A surface of methionine and leucine side chains, backbone polar groups and a few charges poses a mixed chemical problem: a binder must cover nonpolar atoms without leaving polar ones unpaired. Such a site, formed by helices and loops of the chemotaxis phosphatase CheX-like domain-containing protein from Zhongshania, was the target of a 73-residue helical minibinder. All structures and binding effects described here were predicted, and none was measured.

Target sequence: MSNKIIVPSQSSVSEMLSMLYGVEVDVDEVSSVNFSGVFIATFINDDGGTVAFCAADPSFVAYSGAALSMMPAGGAEDMIESGEFSKTSIDNFYEVINVCSRLLMSDSSMHLKLDKVLSPAEGEVVVNDFTASTTVGFSLKIPRYGVGKMAFCIS

Starting binder sequence: SDEEERALEEEYARLQAGFFKARRAYNDLMMSPEGGTPAGKARLASLQRQIEQNSDGGEEVWAKLRRLAEERQ

Structure prediction before any mutation:
């Protein structure tokens, strides 16, 4: 039994998202993460405690979600510009991160599950109060859409 | 024309619906134990082809819609 959470690598993120979208997704690991204005997806353990989260910039949320529903790129760009995200876009982003949650786990790792998605305003408290032992960030291009950034913060 | 634009918008909507149905089935199967079996992997490949067909068609229709919008400028 392990209380360890698996740290996603550039290659594991690329493989998972390439499988999800059915096309190659180029992923670069970034050296720093900007937590200003990001959406937060929280992961909880069996006791309900937040043990990790994913931070995603508005571009990642819009493009990753648009790719699941074939939203025209202009619609995704409008959401990024306005900051107003549809329920469908947030639900699609949730689904993308739910798929990625498998990267945090193995047969012997801590069990966790995706809890909820928080807006940038709602997520600020989570970011400020969370003590991460490891943070890994990624920049990636969603094919047919655009570049987005996301990070995993792990306790 | 307005009729041409409406027909393209309707075609795009049909492609979106087909894409979404195939994408949902793909993701559900991928997340299930069945997705790891030989039959599941074959089904995933079939769904991926459906996704690609709808996506490629959508790009073609969208390009036509964009061209029509530009011609009205």
């Amino acid at each position: 039994m392990s209380n360890k959470i698996i740290v996603p690598s550039q290659s594991s993120v690329s493989e998972m998202l390439s499988m999800l979208y059915g096309v190659e997704v180029d992923v670069d690991e970034v050296s720093s993460v900007n937590f200003s204005g990001v959406f937060i997806a929280t992961f909880i353990n069996d006791d309900g405690g937040t043990v990790a989260f994913c931070a995603a910039d508005p571009s990642f949320v819009a493009y990753s979600g648009a790719a699941l529903s074939m939203m025209p790129a202009g619609g995704a760009e409008d959401m990024i510009e306005s900051g107003e995200f549809s329920k469908t876009s947030i639900d699609n982003f949730y689904e993308v991160i739910n798929v990625c949650s498998r990267l945090l786990m193995s047969d012997s790792s801590m069990h966790l599950k995706l809890d909820k998605v928080l807006s940038p305003a709602e997520g600020e408290v989570v970011v400020n109060d969370f003590t991460a032992s490891t943070t890994v960030g990624f920049s990636l291009k969603i094919p047919r859409y655009g570049v987005g950034k996301m990070a995993f913060c792990i306790s | 024309s307005d009729e041409e634009e409406r027909a393209l918008e309707e075609e795009y909507a049909r492609l979106q619906a087909g894409f979404f149905k195939a994408r949902r089935a793909y993701n559900d199967l991928m997340m299930s134990p069945e997705g790891g079996t030989p039959a599941g992997k074959a089904r995933l490949a079939s769904l991926q082809r459906q996704i690609e067909q709808n996506s490629d068609g959508g790009e073609e229709v969208w390009a036509k819609l964009r061209r029509l919008a530009e011609e009205r400028q």

Each round made replacements in the best binder so far, called the parent sequence, and was judged against it.

Round 1 combined Y26E, S55A and E59R. Tyr26, in the binder's first helix, had hydrogen-bonded to the backbone of target Met19, while second-helix Ser55 and Glu59 engaged target Arg144. Predicted binding after these replacements deteriorated sharply, and no reliable complex emerged. Removing a hydroxyl and turning a salt bridge into a pair of like charges may both have contributed.

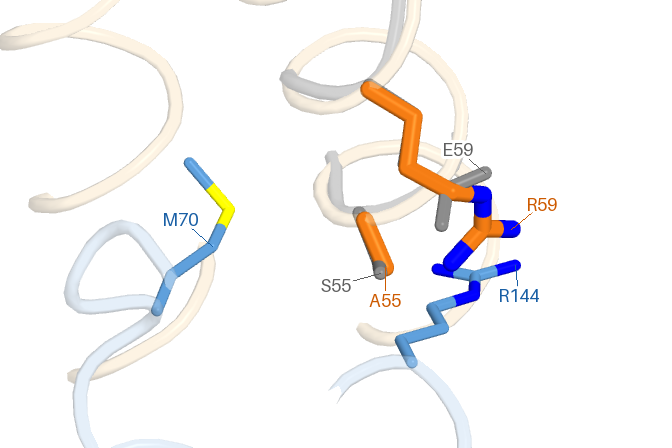
E59R and S55A near target Met70 and Arg144, overlaid on the earlier pose, with old side chains gray, new ones orange and target residues blue. Throughout, dashed lines are the polar contacts of just the one model drawn; the text follows the consensus of the predictions, so the two can differ.

Round 2 introduced G58I at a second-helix glycine that only grazed target Met70. The modelled interaction benefited, and the variant became the parent sequence. Ile58 packed against Met70, as did binder Ser55 and Trp62, although Tyr12 and Gln16 lost contacts there. The branched hydrocarbon probably supplied nonpolar surface that glycine could not.

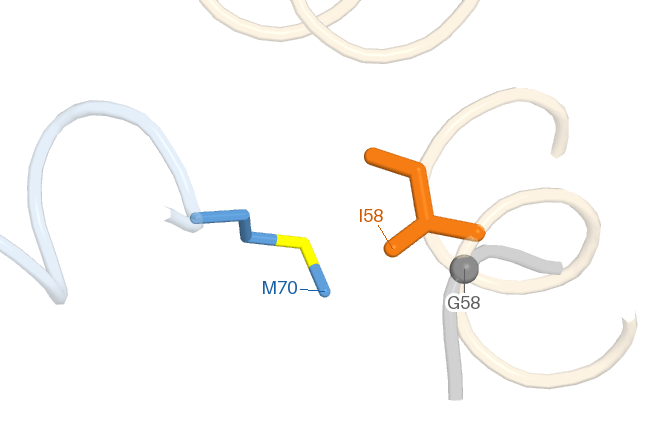
G58I beside target Met70.

Round 3 tested F20L, R24S and E59D. First-helix Phe20 had rested on target Leu68 and Ser69, Arg24 had brushed target Glu95, and Glu59 had paired with Arg144. Here, predicted binding suffered. Asp59 kept the salt bridge, but Leu20 reached only Ser69 and Ser24 made no lasting contact. Reduced coverage by the first helix was a possible cause.

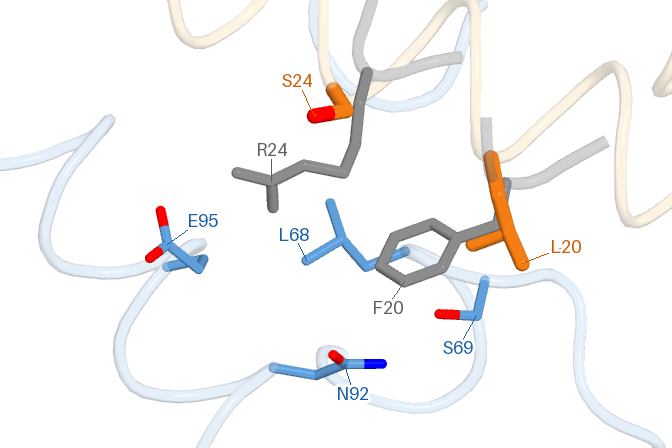
F20L and R24S with target Leu68, Ser69, Asn92 and Glu95.

Round 4 made F19A alone, removing a first-helix ring that lay against target Ser69 and Met70. Computed binding deteriorated greatly, leaving no dependable pose. In this parent sequence, the interface apparently relied on the ring's packing.

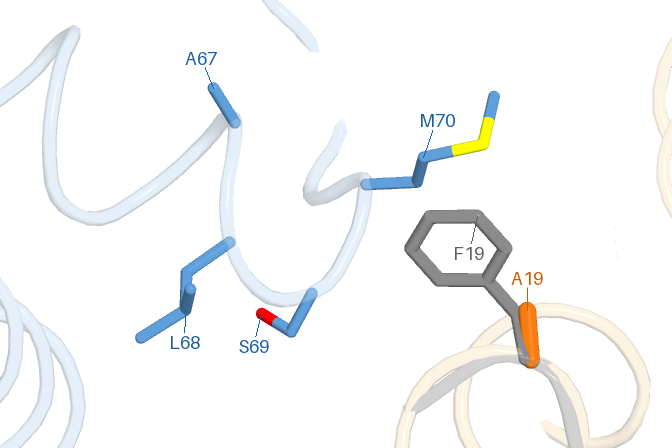
F19A overlaid on the earlier pose, near target Leu68, Ser69 and Met70.

Round 5 brought together N27Q, S55G and W62Y. First-helix Asn27 had hydrogen-bonded to the backbone of target Leu20, and Ser55 and Trp62 had touched target Met70. The predicted interaction benefited, and all three replacements were carried forward. The pose shifted: Gln27 kept the hydrogen bond and reached target Met19, Tyr62 met target Pro72, and Gly55 made little contact. Binder Arg23 gained hydrogen bonds to the backbone of target Ala67 and Leu68, suggesting a better overall seating that could not be credited to one replacement.

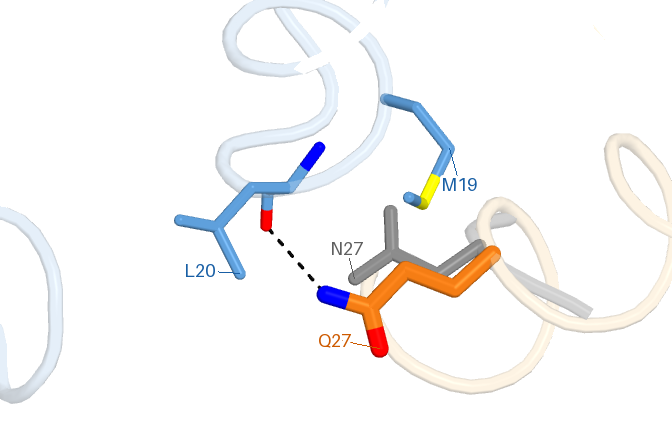
N27Q with target Met19 and Leu20, the old binder overlaid on the new pose.

Round 6 comprised G35A, E59D and R66K. Gly35, in the binder's loop, and second-helix Arg66 had no persistent target contact, whereas Glu59 paired with target Arg144. With this set, modelled binding suffered badly. Yet Asp59 kept its salt bridge and hydrogen-bonded to the backbone of target Ala73, and Lys66 paired with target Asp78. Binder Phe20 and Arg23 each lost a contact, but the contacts did not explain so large a decline.

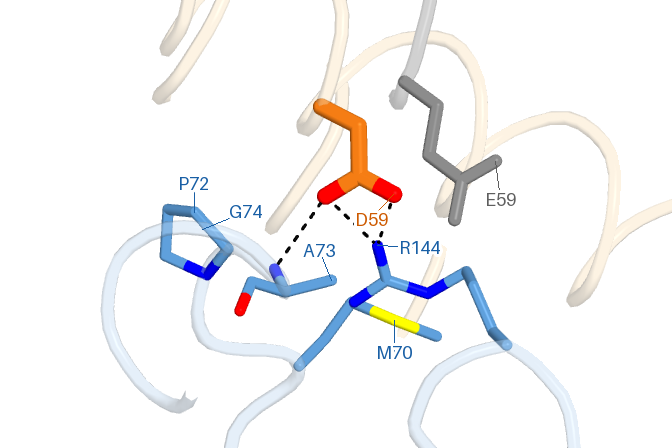
E59D with target Met70, Pro72, Ala73, Gly74 and Arg144.

Round 7 applied F20M, Y26H and I58M. Phe20 had covered target Ser69 and Met70, Tyr26 had met Gly22, and Ile58 had met Met70. Predicted binding deteriorated markedly. In a shifted pose, the new Met20 retained only Ser69, while His26 and Met58 scarcely reached the target. Looser packing at all three positions was a plausible cause.

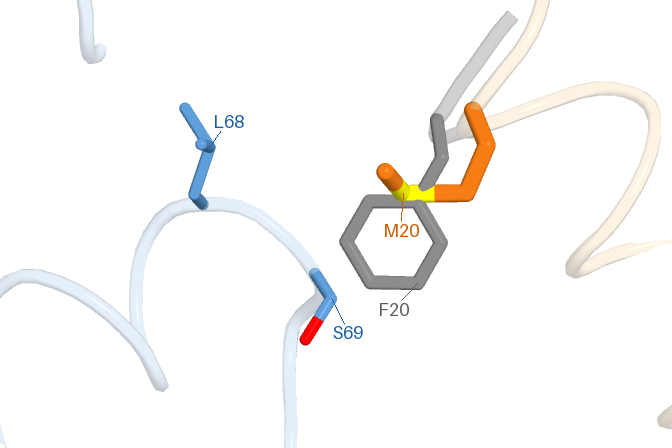
F20M near target Leu68 and Ser69, the old binder overlaid on the new pose.

Round 8 joined F19A, Q48T and E59D. Phe19 had touched target Met70, second-helix Gln48 had skimmed the target loop around Gly22, and Glu59 had paired with Arg144. The computed interaction benefited, and this variant became the parent sequence. Ala19 still touched Met70, Thr48 hydrogen-bonded to the Gly22 backbone and packed against target Val23, and Asp59 bound both Arg144 and the backbone of target Ala73. The pose adopted in round 5 may have made the ring at position 19 dispensable. Because F19A and E59D had each appeared in poorer variants, their value seemed to depend on context.

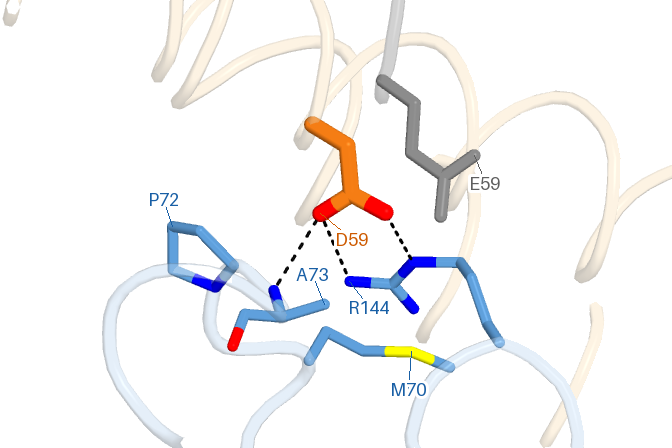
E59D with target Met70, Pro72, Ala73 and Arg144.

Round 9 examined R23Q, I58G and R66K. First-helix Arg23 had hydrogen-bonded to the backbone of target Tyr21, Ala67 and Leu68, Ile58 now lay on target Pro72, and Arg66 paired with target Asp78. Predicted binding suffered severely. Gln23 kept some packing but none of those hydrogen bonds, and Gly58 and Lys66 lost steady contact. Glutamine probably lacked the reach and array of donors that let arginine bridge backbone carbonyls.

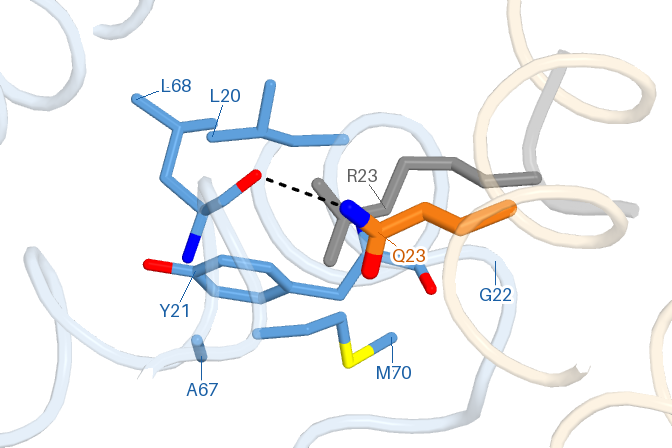
R23Q among target Leu20, Tyr21, Gly22, Ala67, Leu68 and Met70.

Round 10 isolated R66K at the salt bridge with target Asp78. Modelled binding remained comparable, and the parent sequence was kept. Lys66 formed the same bridge, suggesting that either cation served and that the preceding decline stemmed mainly from the other replacements.

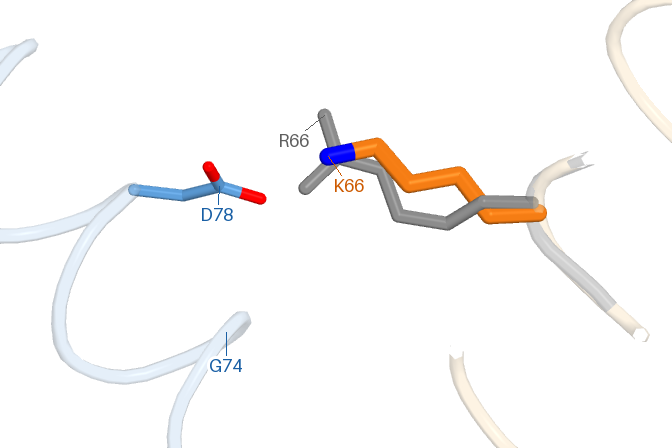
R66K near target Gly74 and Asp78.

Round 11 introduced Q27H, M30E and D59E. Gln27 had hydrogen-bonded to the backbone of target Met19 and Leu20, first-helix Met30 had rested on Met19, and Asp59 had engaged Ala73 and Arg144. The predicted interaction suffered heavily, with no credible pose. Glutamate at 59 had served earlier parent sequences, so suspicion fell more on the less flexible histidine and the new charge beside Met19.

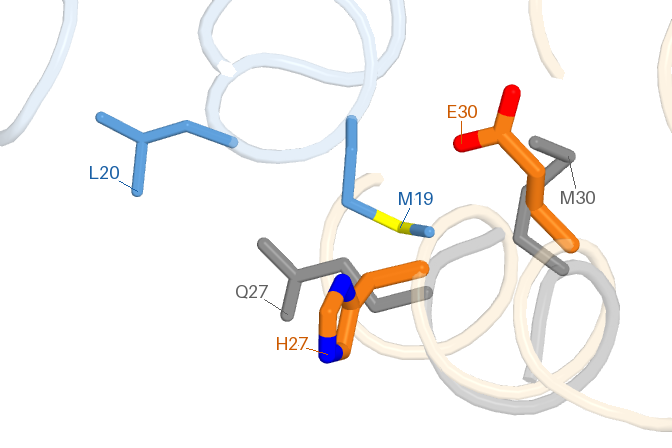
Q27H and M30E overlaid on the earlier pose, near target Met19 and Leu20.

Round 12 combined Y12F, Q16Y and E52S. In the first helix, Tyr12 had touched target Pro72 and Gln16 had hydrogen-bonded to the Ser69 backbone; second-helix Glu52 had grazed target Val23. Computed binding suffered greatly, and no trustworthy complex was obtained. Crowding by the ring at 16 was one untested explanation.

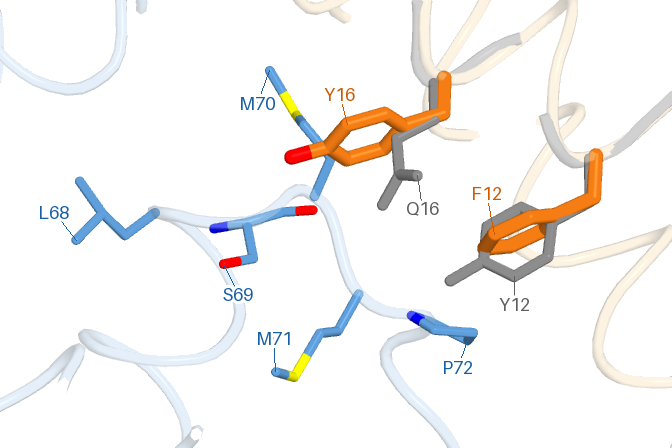
Q16Y and Y12F overlaid on the earlier pose, along target Leu68 to Pro72.

Round 13 made R23H alone, at the arginine linking target Tyr21, Ala67 and Leu68. Predicted binding deteriorated steeply, and the binder found no well-defined pose. Histidine, shorter and largely neutral, presumably could not span these backbone groups.

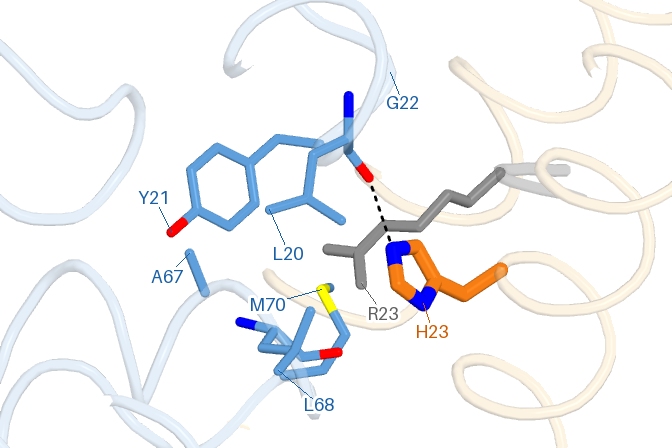
R23H among target Leu20, Tyr21, Gly22, Ala67, Leu68 and Met70.

Round 14 tested Y12L, F20M and D56N. Tyr12 had contacted target Pro72, Phe20 had covered Ser69 and Met70, and second-helix Asp56 had brushed Arg144. The modelled interaction was essentially unaffected, and the parent sequence stood. Methionine preserved the packing at 20, Asn56 stayed marginal, and Leu12 lost contact. The Gln16 hydrogen bond also disappeared, implying that neither it nor the Tyr12 contact was essential.

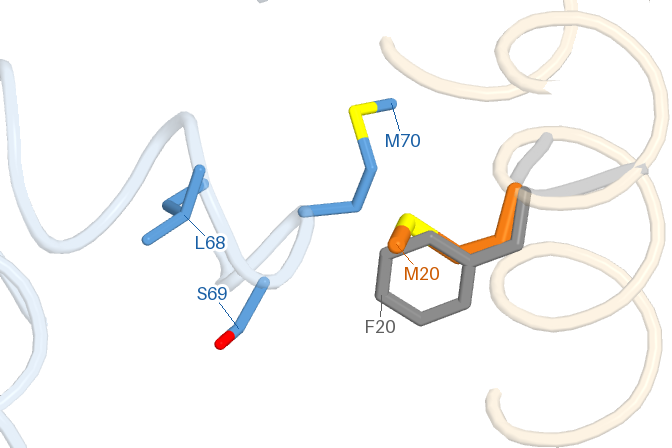
F20M with target Leu68, Ser69 and Met70.

Round 15 applied E70A to a second-helix glutamate with no lasting target contact. Predicted binding was about the same, and the replacement was not retained. Ala70 likewise stayed clear of the target, as befitted a position outside the interface.

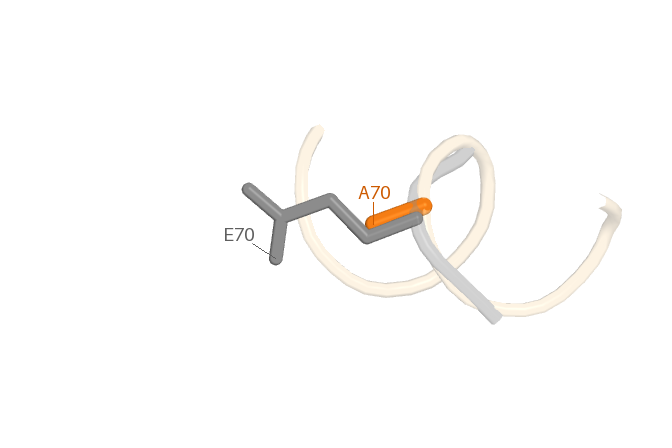
E70A, with no target residue close enough to be drawn.

Round 16 introduced D56L where the aspartate had only just reached target Arg144. Computed binding remained comparable, leaving the parent sequence in place. Leu56 was equally peripheral, so charge at this position seemed to matter little.

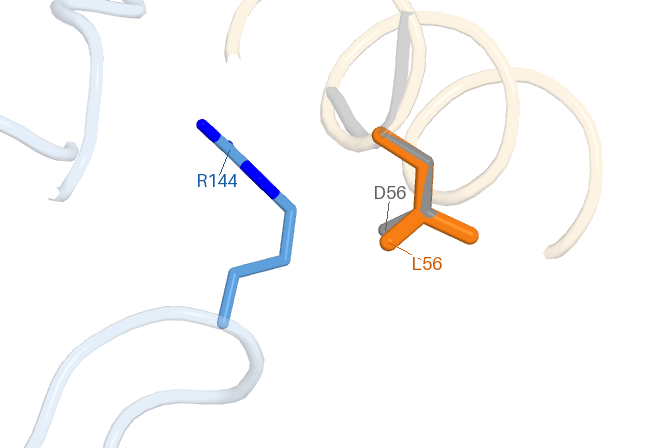
D56L near target Arg144.

Round 17 made Y12K, replacing the ring that lay on target Pro72. The predicted interaction was little affected, and the parent sequence was again kept. Lys12 skimmed Pro72 and the Gln16 hydrogen bond was lost, further evidence that this edge was tolerant.

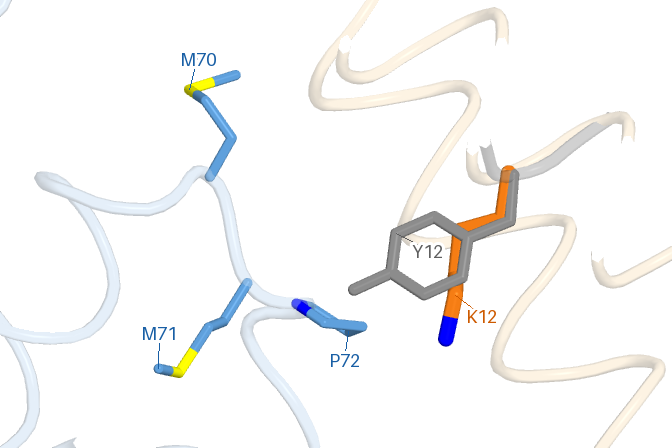
Y12K near target Met70, Met71 and Pro72.

Round 18 comprised Y12L, A19W and F20Y, at residues that had touched target Pro72, Met70, and Ser69 with Met70, respectively. Modelled binding suffered sharply. Trp19 spread across target Leu68, Ser69 and Met70, but Leu12 lost contact, Tyr20 made little, and binder Arg23 lost its hydrogen bonds to Tyr21 and Ala67. The added bulk probably displaced the arginine at a cost that new packing could not repay.

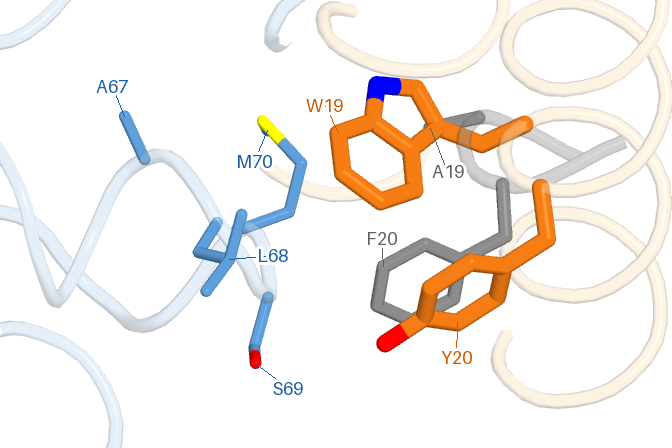
A19W and F20Y beside target Ala67, Leu68, Ser69 and Met70.

Round 19 combined F20Y, R23M and Y26R. Phe20 had covered target Ser69 and Met70, Arg23 had held its backbone network, and Tyr26 had rested on target Gly22. Predicted binding deteriorated greatly. Tyr20 kept only Ser69, and Met23 packed on target Leu68 and Met70 without hydrogen bonding. Arg26 bonded to the Tyr21 and Gly22 backbone, but binder Thr48 lost its contacts. An arginine one helical turn away apparently could not compensate.

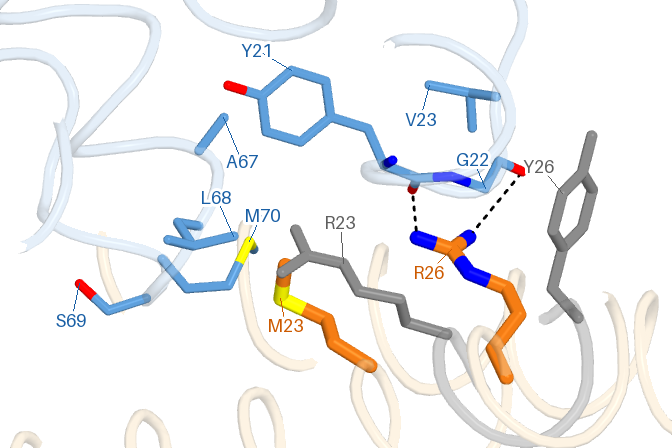
R23M and Y26R with target Tyr21 to Val23 and Ala67 to Met70.

The best design was therefore the round 8 variant, carrying F19A, N27Q, Q48T, S55G, G58I, E59D and W62Y. Its interface was modelled with confidence, and its predicted binding far exceeded that of the start.

Final binder sequence: SDEEERALEEEYARLQAGAFKARRAYQDLMMSPEGGTPAGKARLASLTRQIEQNGDGIDEVYAKLRRLAEERQ

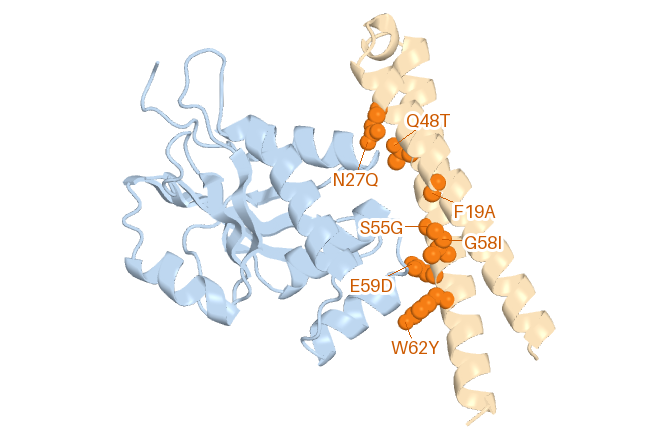
The final complex, with the target pale blue, the binder pale orange and side chains differing from the start as orange spheres.

Overall, the predictions favored a binder that paired the target's backbone groups and covered the nonpolar residues around them. Arg23 was central, bridging target Tyr21, Ala67 and Leu68, with Gln27 and Thr48 bonding to the backbone of target Met19, Leu20 and Gly22. Nonpolar packing came from phenylalanine or possibly methionine at 20 against target Ser69 and Met70, Met30 and Met31 against target Met19, and Ile58 and Tyr62 against target Pro72. An acid at 59 suited target Arg144, and either arginine or lysine at 66 suited target Asp78. Binder positions 12, 56 and 70 tolerated change. The clearest thing to avoid was replacing Arg23. On the weaker evidence of combined replacements, the predictions also disfavored tryptophan at 19, tyrosine at 16 or 20, an acid at 30 and a cation at 59.